Mutations in a nanobody designed against a Paenibacillus protein

The target is a nucleotidyltransferase domain-containing protein from Paenibacillus.

Target sequence: MRSSEISNLNFLVEKEKLALAEVLHRIEGPFKVREAILFGSKARGDFEQESDIDLLVLTELEDHPENRHYLSDMLFDVNPCYEPPISVTYFNKDDWDSGKVLPTFKSNVLKDGVQVVF

Starting nanobody, numbered sequentially along its chain: EVQLVESGGRLVRTGGSLRLSCAASGRISRNYGLGWFRQAPGKEREVVAAIMWKFGYTWHADFVKGRFTISRDNAKNTVYLQMNSLKPEDTAVYYCAANFGGFVVSSDADYWGQGTQVTVSS

Computed backbone of the complex, before any changes:
């Protein structure tokens, strides 16, 4: 899987890069983010103009309702300012590594994803 | 907000089939995980099947052994559970549940429906 700094993600326009940076800035500390991965049609290069930006975040935190609510509220504030919207999926990093995640979803992300350096 | 309403639970005979529906409203098209849980009398609630709404990836518990299939209809904002080859031990209240940003595999889901009773007679 490739790695790239946000500024070098050539499949994103400038406002999309700004939105991605804002989201990661807001969640890195509170979620103790270990890895961020762009996946889906944008990362594959087969996207439509209005395709979502699909972001996977691997965290040190356990999955918990408060964390899900924080993420949902934060994206509600950010996404109206930027189009297309950023869609975030997150997992605990240890759960991801140990195979507690859907194997086909994980396989597709590892195949097509771009690790974000931020 | 997401609201979930189950329907379709009823009495069926062993070996019969039944399809449950979970109508979702609100912002279901965002990255939500949805799933079916069940709770039999005197037992803890347990996950039956789950689906990643946006991407369509599905998961089924081993105890349903390919007898149950979770699916979705995006146009109707509805998730289904097709239950085939029903057994008396499948008797339970079935609940639809949803999480934002993840996969519904634990009983701490963000949103729950009211439940629908499935009874399988001998």
């Amino acid at each position: 899987m490739r790695s790239s700094e946000i500024s070098n993600l050539n499949f994103l326009v400038e406002k999309e890069k700004l939105a991605l940076a804002e989201v990661l800035h807001r969640i890195e500390g509170p979620f103790k983010v270990r890895e961020a991965i762009l996946f889906g049609s944008k990362a594959r290069g087969d996207f439509e103009q209005e395709s979502d930006i699909d972001l996977l975040v691997l965290t040190e935190l356990e999955d918990h309702p408060e964390n899900r609510h924080y993420l949902s509220d934060m994206l509600f504030d950010v996404n109206p300012c930027y189009e297309p919207p950023i869609s975030v999926t997150y997992f605990n990093k240890d759960d991801w590594d140990s195979g507690k995640v859907l194997p086909t979803f994980k396989s597709n992300v590892l195949k097509d994803g771009v690790q974000v350096v931020f | 907000e997401v609201q979930l309403v189950e329907s379709g639970g009823r009495l069926v005979r062993t070996g019969g089939s039944l399809r449950l529906s979970c109508a979702a409203s609100g912002r279901i098209s965002r990255n939500y995980g949805l799933g079916w849980f069940r709770q039999a009398p005197g037992k803890e609630r347990e996950v039956v099947a789950a689906i990643m709404w946006k991407f369509g990836y599905t998961w089924h518990a081993d105890f349903v052994k390919g007898r149950f299939t979770i699916s979705r209809d995006n146009a109707k904002n509805t998730v289904y559970l097709q239950m085939n080859s029903l057994k008396p031990e499948d008797t339970a209240v079935y609940y639809c549940a949803a999480n934002f940003g993840g996969f519904v595999v634990s009983s701490d889901a963000d949103y729950w429906g009211q439940g629908t009773q499935v009874t399988v007679s001998s």

All structures and outcomes here are computed from predictions of the interface, not measured.

What happens when the binder takes Ser106Thr in CDR3? Computed binding is about level with the starting design, which remains the reference, the best design so far. Neither serine nor threonine holds a consistent contact with the target here. Elsewhere, binder Arg27 stops resting against target Phe76.

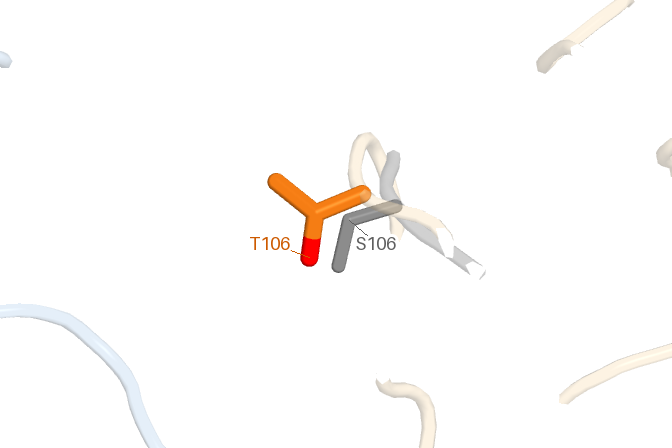
Ser106Thr, with the old side chain gray and the new one orange; target residues, blue in close-ups, are too distant to be drawn here. Throughout, dashed lines are the polar contacts of just the one model drawn; the text goes by what most predictions agree on, which may be fewer bonds.

How does Met52Ile/Phe55Ile/Phe100Tyr fare? It scores far below the reference. In CDR2, Met52 lies against target Leu102 and Phe105, and Phe55 against target Phe39 and Asp54, while Phe100 in CDR3 covers Leu71, Ser72 and Leu75 on a target helix. The variant cannot be placed reliably. Reshaping these largely nonpolar contacts may spoil the fit, but no single mutation can be blamed.

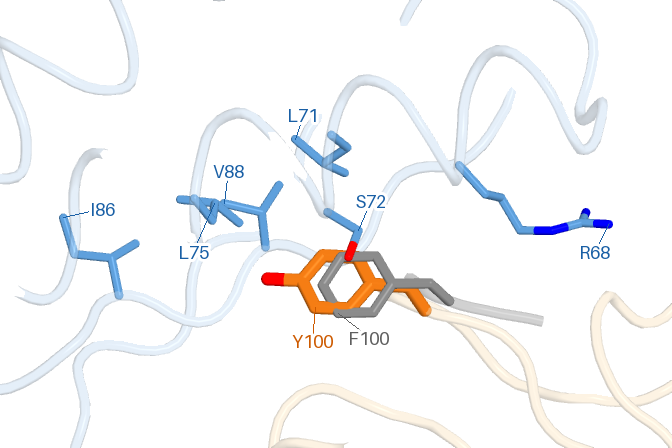
Phe100Tyr among target Arg68, Leu71, Ser72 and Leu75.

What does Tyr57Gln in CDR2 do? Computed binding goes down sharply. The tyrosine sits against target Thr104 and Phe105 and hydrogen-bonds to Asn108 on the same helix, whereas the glutamine variant has no dependable bound structure. Glutamine can also form hydrogen bonds, so the ring's shape and reach probably matter.

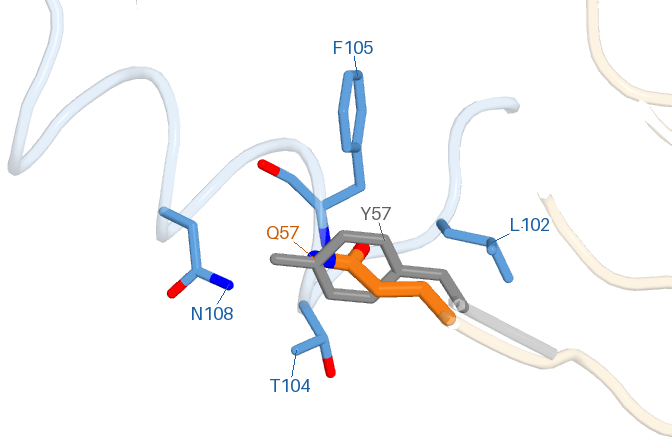
Tyr57Gln beside target Leu102, Thr104, Phe105 and Asn108.

What is the effect of Tyr57Phe/Asp108Gly? The pair is predicted to bind much more weakly. Phenylalanine lacks the hydroxyl that bonds to target Asn108. In CDR3, glycine removes a side chain that touches target Pro65 and forms a salt bridge with target Arg68. The variant's placement is uncertain, and either loss could contribute.

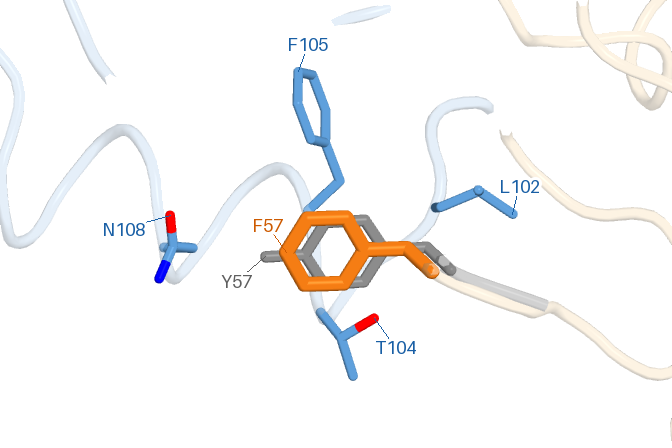
Tyr57Phe with target Leu102, Thr104, Phe105 and Asn108.

How does Phe55Tyr in CDR2 compare? It outperforms the starting design in silico and becomes the reference. The ring keeps its contacts with target Phe39 and Asp54, and the residue now also hydrogen-bonds to Asp54. A hydroxyl is a natural partner for a carboxylate, which likely explains the gain, even though binder Arg27 loses touch with target Phe76.

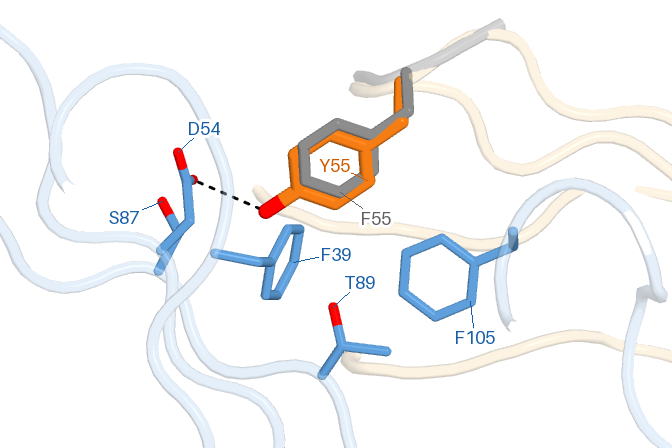
Phe55Tyr near target Phe39, Asp54, Ser87 and Thr89.

What follows from Tyr55Asn/Asn99Ala? Computed binding falls steeply. In the reference, Tyr55 engages target Phe39 and Asp54, and Asn99 in CDR3 leans on target Arg68. Both replacements are smaller and may fall short of these partners, though the model is too uncertain to show their contacts.

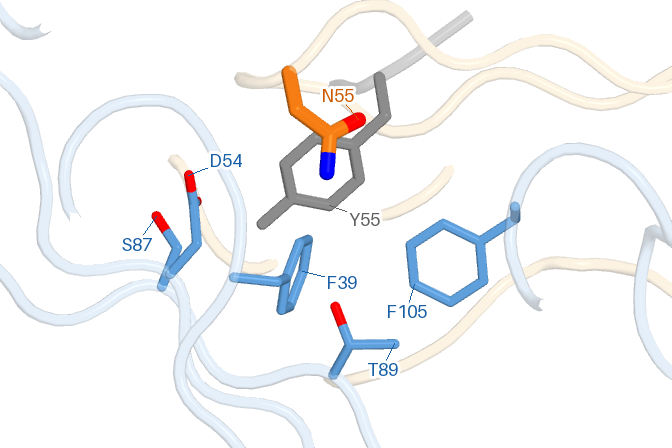
Tyr55Asn near target Phe39, Asp54, Ser87 and Thr89.

Where does a trial of Tyr57Arg/Gly101Thr/Tyr111Gly land? It scores far below the reference, with no trustworthy bound arrangement. Arginine puts a flexible, charged chain where a ring meets target Leu102, Thr104, Phe105 and Asn108. In CDR3, threonine adds a branch at Gly101, whose backbone hydrogen-bonds to that of target Tyr90. Binder Tyr111 only grazes target His69, so the other two mutations seem likelier causes.

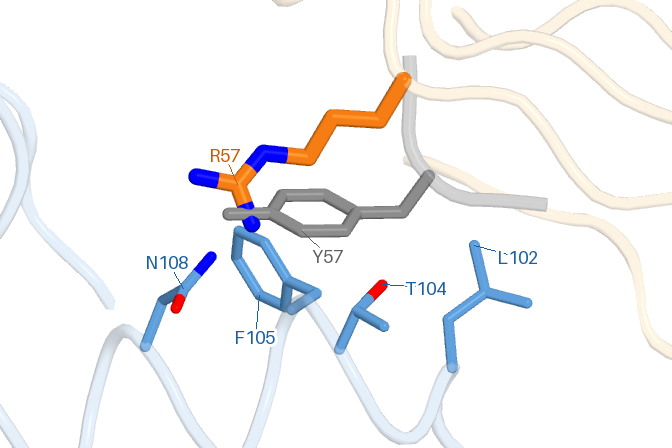
Tyr57Arg beside target Leu102, Thr104, Phe105 and Asn108.

What does Gly101Ala/Asp108Gly do in CDR3? The variant is predicted to bind more weakly. Ala101 touches target Tyr90 but lacks glycine's backbone hydrogen bond to it. Gly108 gives up the contact with target Pro65 and both the salt bridge and the backbone bond to target Arg68. Binder Phe100 also leaves target Leu71 and Leu75, suggesting a shifted loop, although binder Arg27 regains target Phe76.

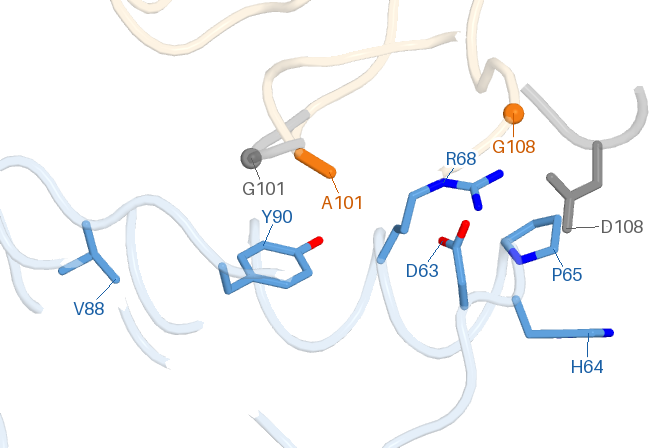
Gly101Ala/Asp108Gly with target Pro65, Arg68, Val88 and Tyr90.

How does Asp110Ile/Tyr111Leu, at the end of CDR3, fare? It underperforms the reference in silico. Ile110 lies against target Arg68 and His69 but cannot keep aspartate's salt bridge to Arg68, and Leu111 finds no lasting partner. Binder Asp108 loses its backbone bond to that arginine, while binder Lys54 and Phe100 lose packing with target Ser87 and Leu71, respectively. The new nonpolar contact apparently does not repay these losses.

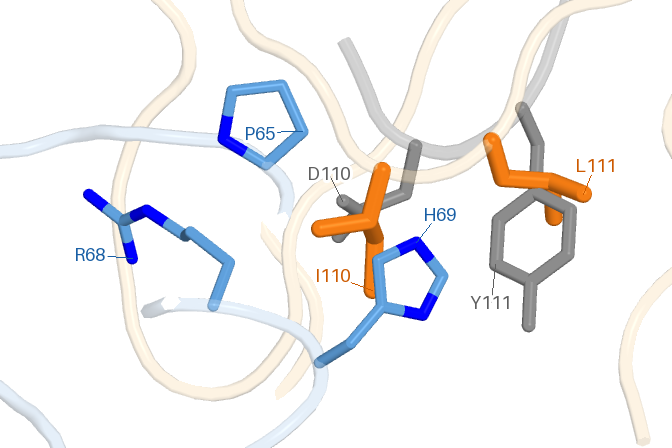
Asp110Ile/Tyr111Leu beside target Pro65, Arg68 and His69.

What comes of Ala109Pro/Asp110Met in the same stretch? Computed binding goes up, and both mutations join the reference. Met110 spreads across target Pro65, Arg68 and His69, while position 109 trades a faint contact with Arg68 for one with Pro65. In CDR1, Arg27 gains a salt bridge to target Asp73 and contact with Phe76, and binder Tyr32 hydrogen-bonds to target Ser72. The salt bridges from positions 108 and 110 to target Arg68 disappear, as do the backbone bond from 108 and binder Asn31's bond to target Thr89. A flexible nonpolar chain may suit this helix face, and proline may stiffen the loop, but their effects are not separated.

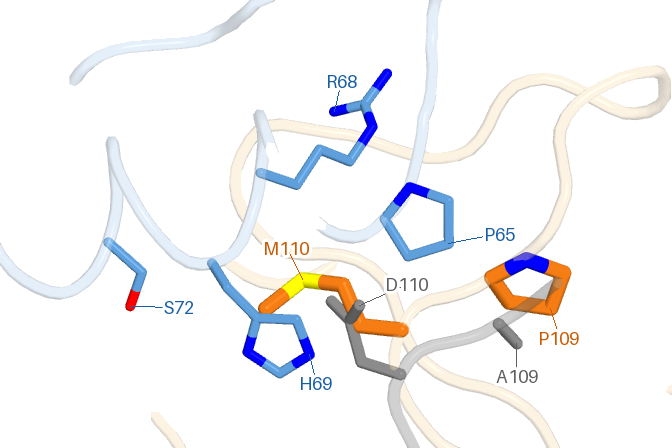
Ala109Pro/Asp110Met beside target Pro65, Arg68, His69 and Ser72.

What happens with Arg27Gln/Met52Val/Val104Gln? Predicted binding is much weaker, and no reliable complex emerges. Gln27 lacks the charge for the salt bridge to target Asp73, and Val52 is shorter than the methionine that reaches target Phe105. Val104 in CDR3 has no regular target contact to lose, so the contacts say little about its part.

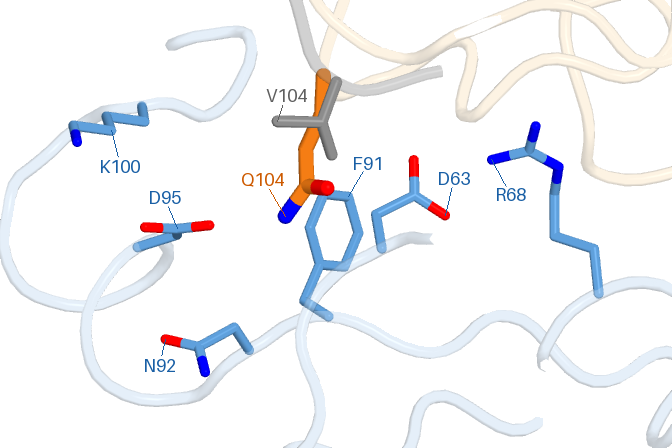
Val104Gln with target Asp63, Arg68, Phe91 and Lys100.

How does Tyr55Asn/Gly101Pro/Phe103Met compare? It underperforms by a wide margin in silico, and its position on the target is unresolved. Asn55 removes the ring that meets target Phe39 and Asp54. Proline restricts the backbone and has no amide hydrogen, which could disrupt pairing with target Tyr90. Phe103 in CDR3 only brushes target Phe91 and Leu102 in the reference, making it a less obvious cause.

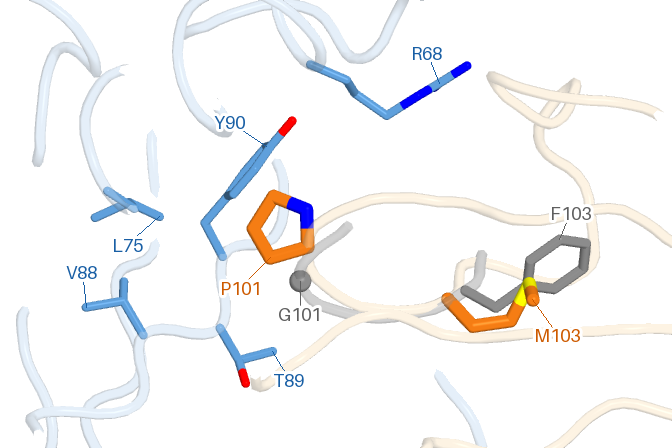
Gly101Pro/Phe103Met near target Arg68, Val88, Thr89 and Tyr90.

What is the effect of Val105Tyr/Ser106Thr/Asp108Glu in CDR3? The variant is predicted to bind more tightly and becomes the reference. Val105 and Ser106 hardly reach target Lys100, whereas Tyr105 hydrogen-bonds to the target backbone at Lys100 and Leu102. Thr106 bonds to target Asp63, rests on Phe91 and uses its own backbone to bond to Lys100. Glu108 keeps the contact with target Pro65. Since Ser106Thr alone makes little difference in the starting design, its new contacts probably depend on the surrounding mutations.

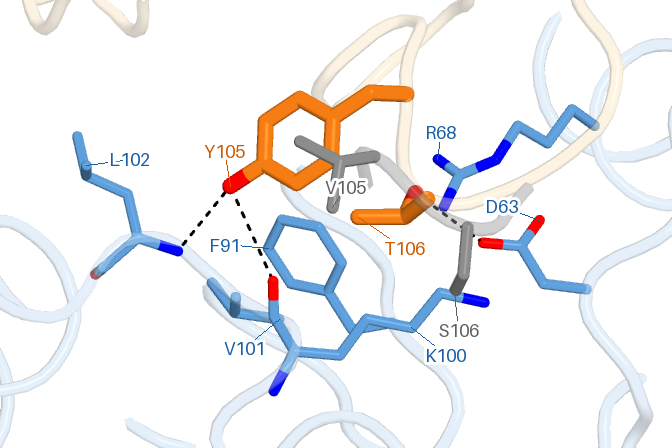
Val105Tyr/Ser106Thr among target Asp63, Phe91, Lys100 and Leu102.

What does Asn31Pro in CDR1 do? Computed binding drops a long way. Asparagine lies against target Ser87, while proline meets Val88 and Thr89 further along that strand. Hydrogen bonds from binder Tyr32 to target Ser72 and from binder Thr106 to target Lys100 vanish. Proline's rigid backbone may distort CDR1 and alter how the whole binder sits.

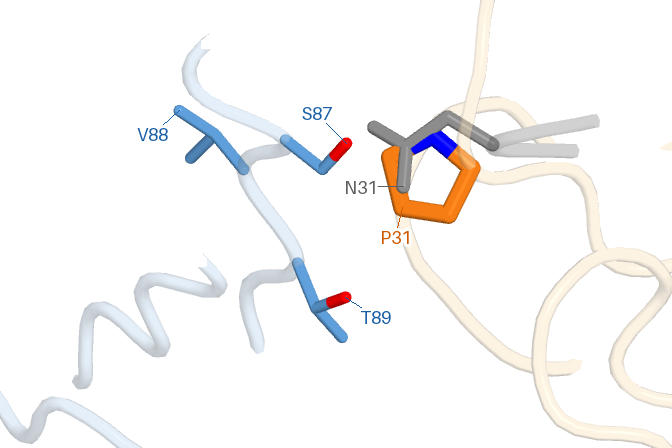
Asn31Pro alongside target Ser87, Val88 and Thr89.

Where does a trial of Gly101Lys/Tyr105Phe/Tyr111Arg land? It scores far below the reference and yields no credible placement. Lysine adds bulk where the binder backbone pairs with target Tyr90. Binder Phe105 lacks the hydroxyl that bonds to the backbone of target Lys100 and Leu102, and Arg111 replaces a ring resting on target His69. Any of these could contribute.

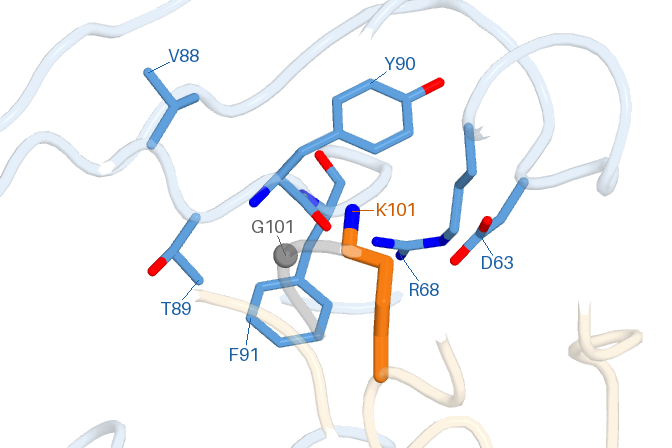
Gly101Lys, with the variant laid onto the earlier design's pose, near target Arg68, Val88, Thr89 and Tyr90.

How does Phe100Tyr/Gly101His/Met110Asn fare? It is predicted to bind far more weakly. Tyr100 leaves target Leu71 and Leu75 and hydrogen-bonds to His69. His101 touches target Tyr90 and bonds to the backbone of Val88, but the backbone pairing with Tyr90 is gone. Asn110 bonds to target Pro65 and Arg68 while losing His69, and binder Tyr32 and Thr106 lose their hydrogen bonds. The new polar contacts seem a poor exchange for nonpolar packing and the original bonds.

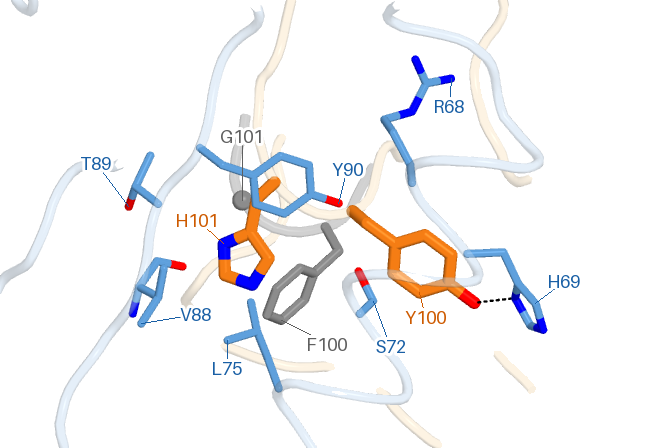
Phe100Tyr/Gly101His among target His69, Leu75, Val88 and Tyr90.

What follows from Gly101Ala/Glu108Arg? Computed binding goes down. This time Ala101 keeps the backbone bond to target Tyr90 and adds one to Arg68. Binder Arg108 stays against target Pro65 and bonds to His64, while binder Tyr32 loses its bond to target Ser72. The contacts at the mutated positions do not explain the decline.

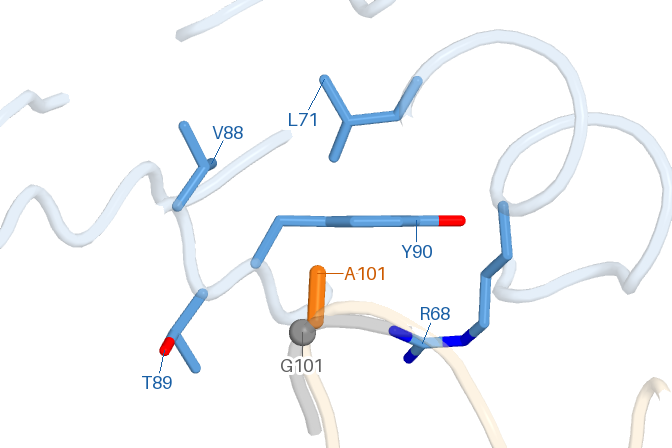
Gly101Ala near target Arg68, Leu71, Val88 and Tyr90.

What happens with Arg27Trp/Met110His? The pair underperforms the reference in silico. Trp27 keeps neither the salt bridge to target Asp73 nor the contact with Phe76. His110 only skims target Pro65, where methionine also covers Arg68 and His69. Elsewhere, binder Arg30 takes over target Phe76, among other gains, but binder Tyr105 and Thr106 give up hydrogen bonding to target Leu102 and Lys100, respectively. Neither new ring appears to substitute for the flexible chain it replaces.

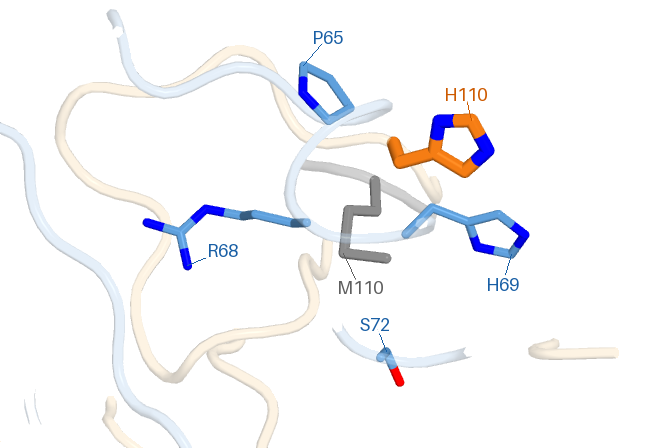
Met110His beside target Pro65, Arg68, His69 and Ser72.

The best design overall carries Phe55Tyr/Val105Tyr/Ser106Thr/Asp108Glu/Ala109Pro/Asp110Met. Its computed binding is far above that of the starting design, and its interface is predicted with confidence.

Final sequence: EVQLVESGGRLVRTGGSLRLSCAASGRISRNYGLGWFRQAPGKEREVVAAIMWKYGYTWHADFVKGRFTISRDNAKNTVYLQMNSLKPEDTAVYYCAANFGGFVYTSEPMYWGQGTQVTVSS

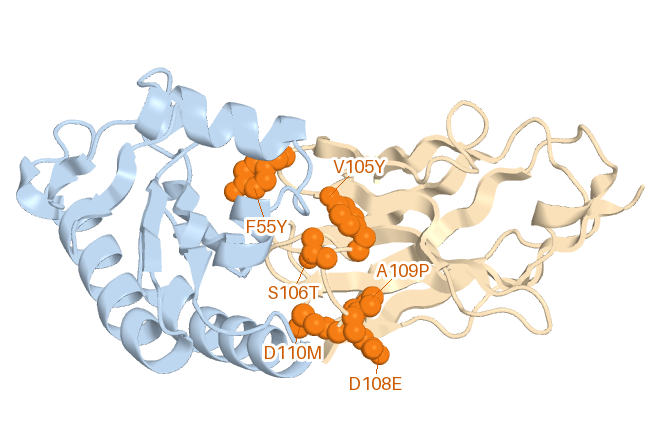
The whole final complex, with the target pale blue, the binder pale orange and the side chains that differ from the start as orange spheres.

Against this target, the predictions favor tyrosines at binder positions 55 and 57, each combining ring packing with a hydrogen bond, to target Asp54 and Asn108 respectively. Single mutations support both choices. Around them, the best model has Lys54 paired with target Asp52 and Asp54, and nonpolar Met52 and Trp59 against target Phe105 and Leu102.

In CDR3, where the evidence comes mostly from combined mutations, the predictions favor phenylalanine at 100 against the leucines of the target helix and glycine at 101 beside target Tyr90. They also favor Tyr105 and Thr106 for hydrogen bonds to the target's loops, and Pro109 with a flexible, nonpolar Met110 over target Pro65, Arg68 and His69. Position 108 stays acidic in every reference, though a salt bridge to target Arg68 appears dispensable. In CDR1, the favored design pairs Arg27 with target Asp73 and Tyr32 with target Ser72.

The predictions argue most directly against proline at binder position 31 and glutamine at 57. Every variant that replaces Gly101, removes the ring at 55 or puts tyrosine at 100 also has lower computed binding, although each carries other mutations too.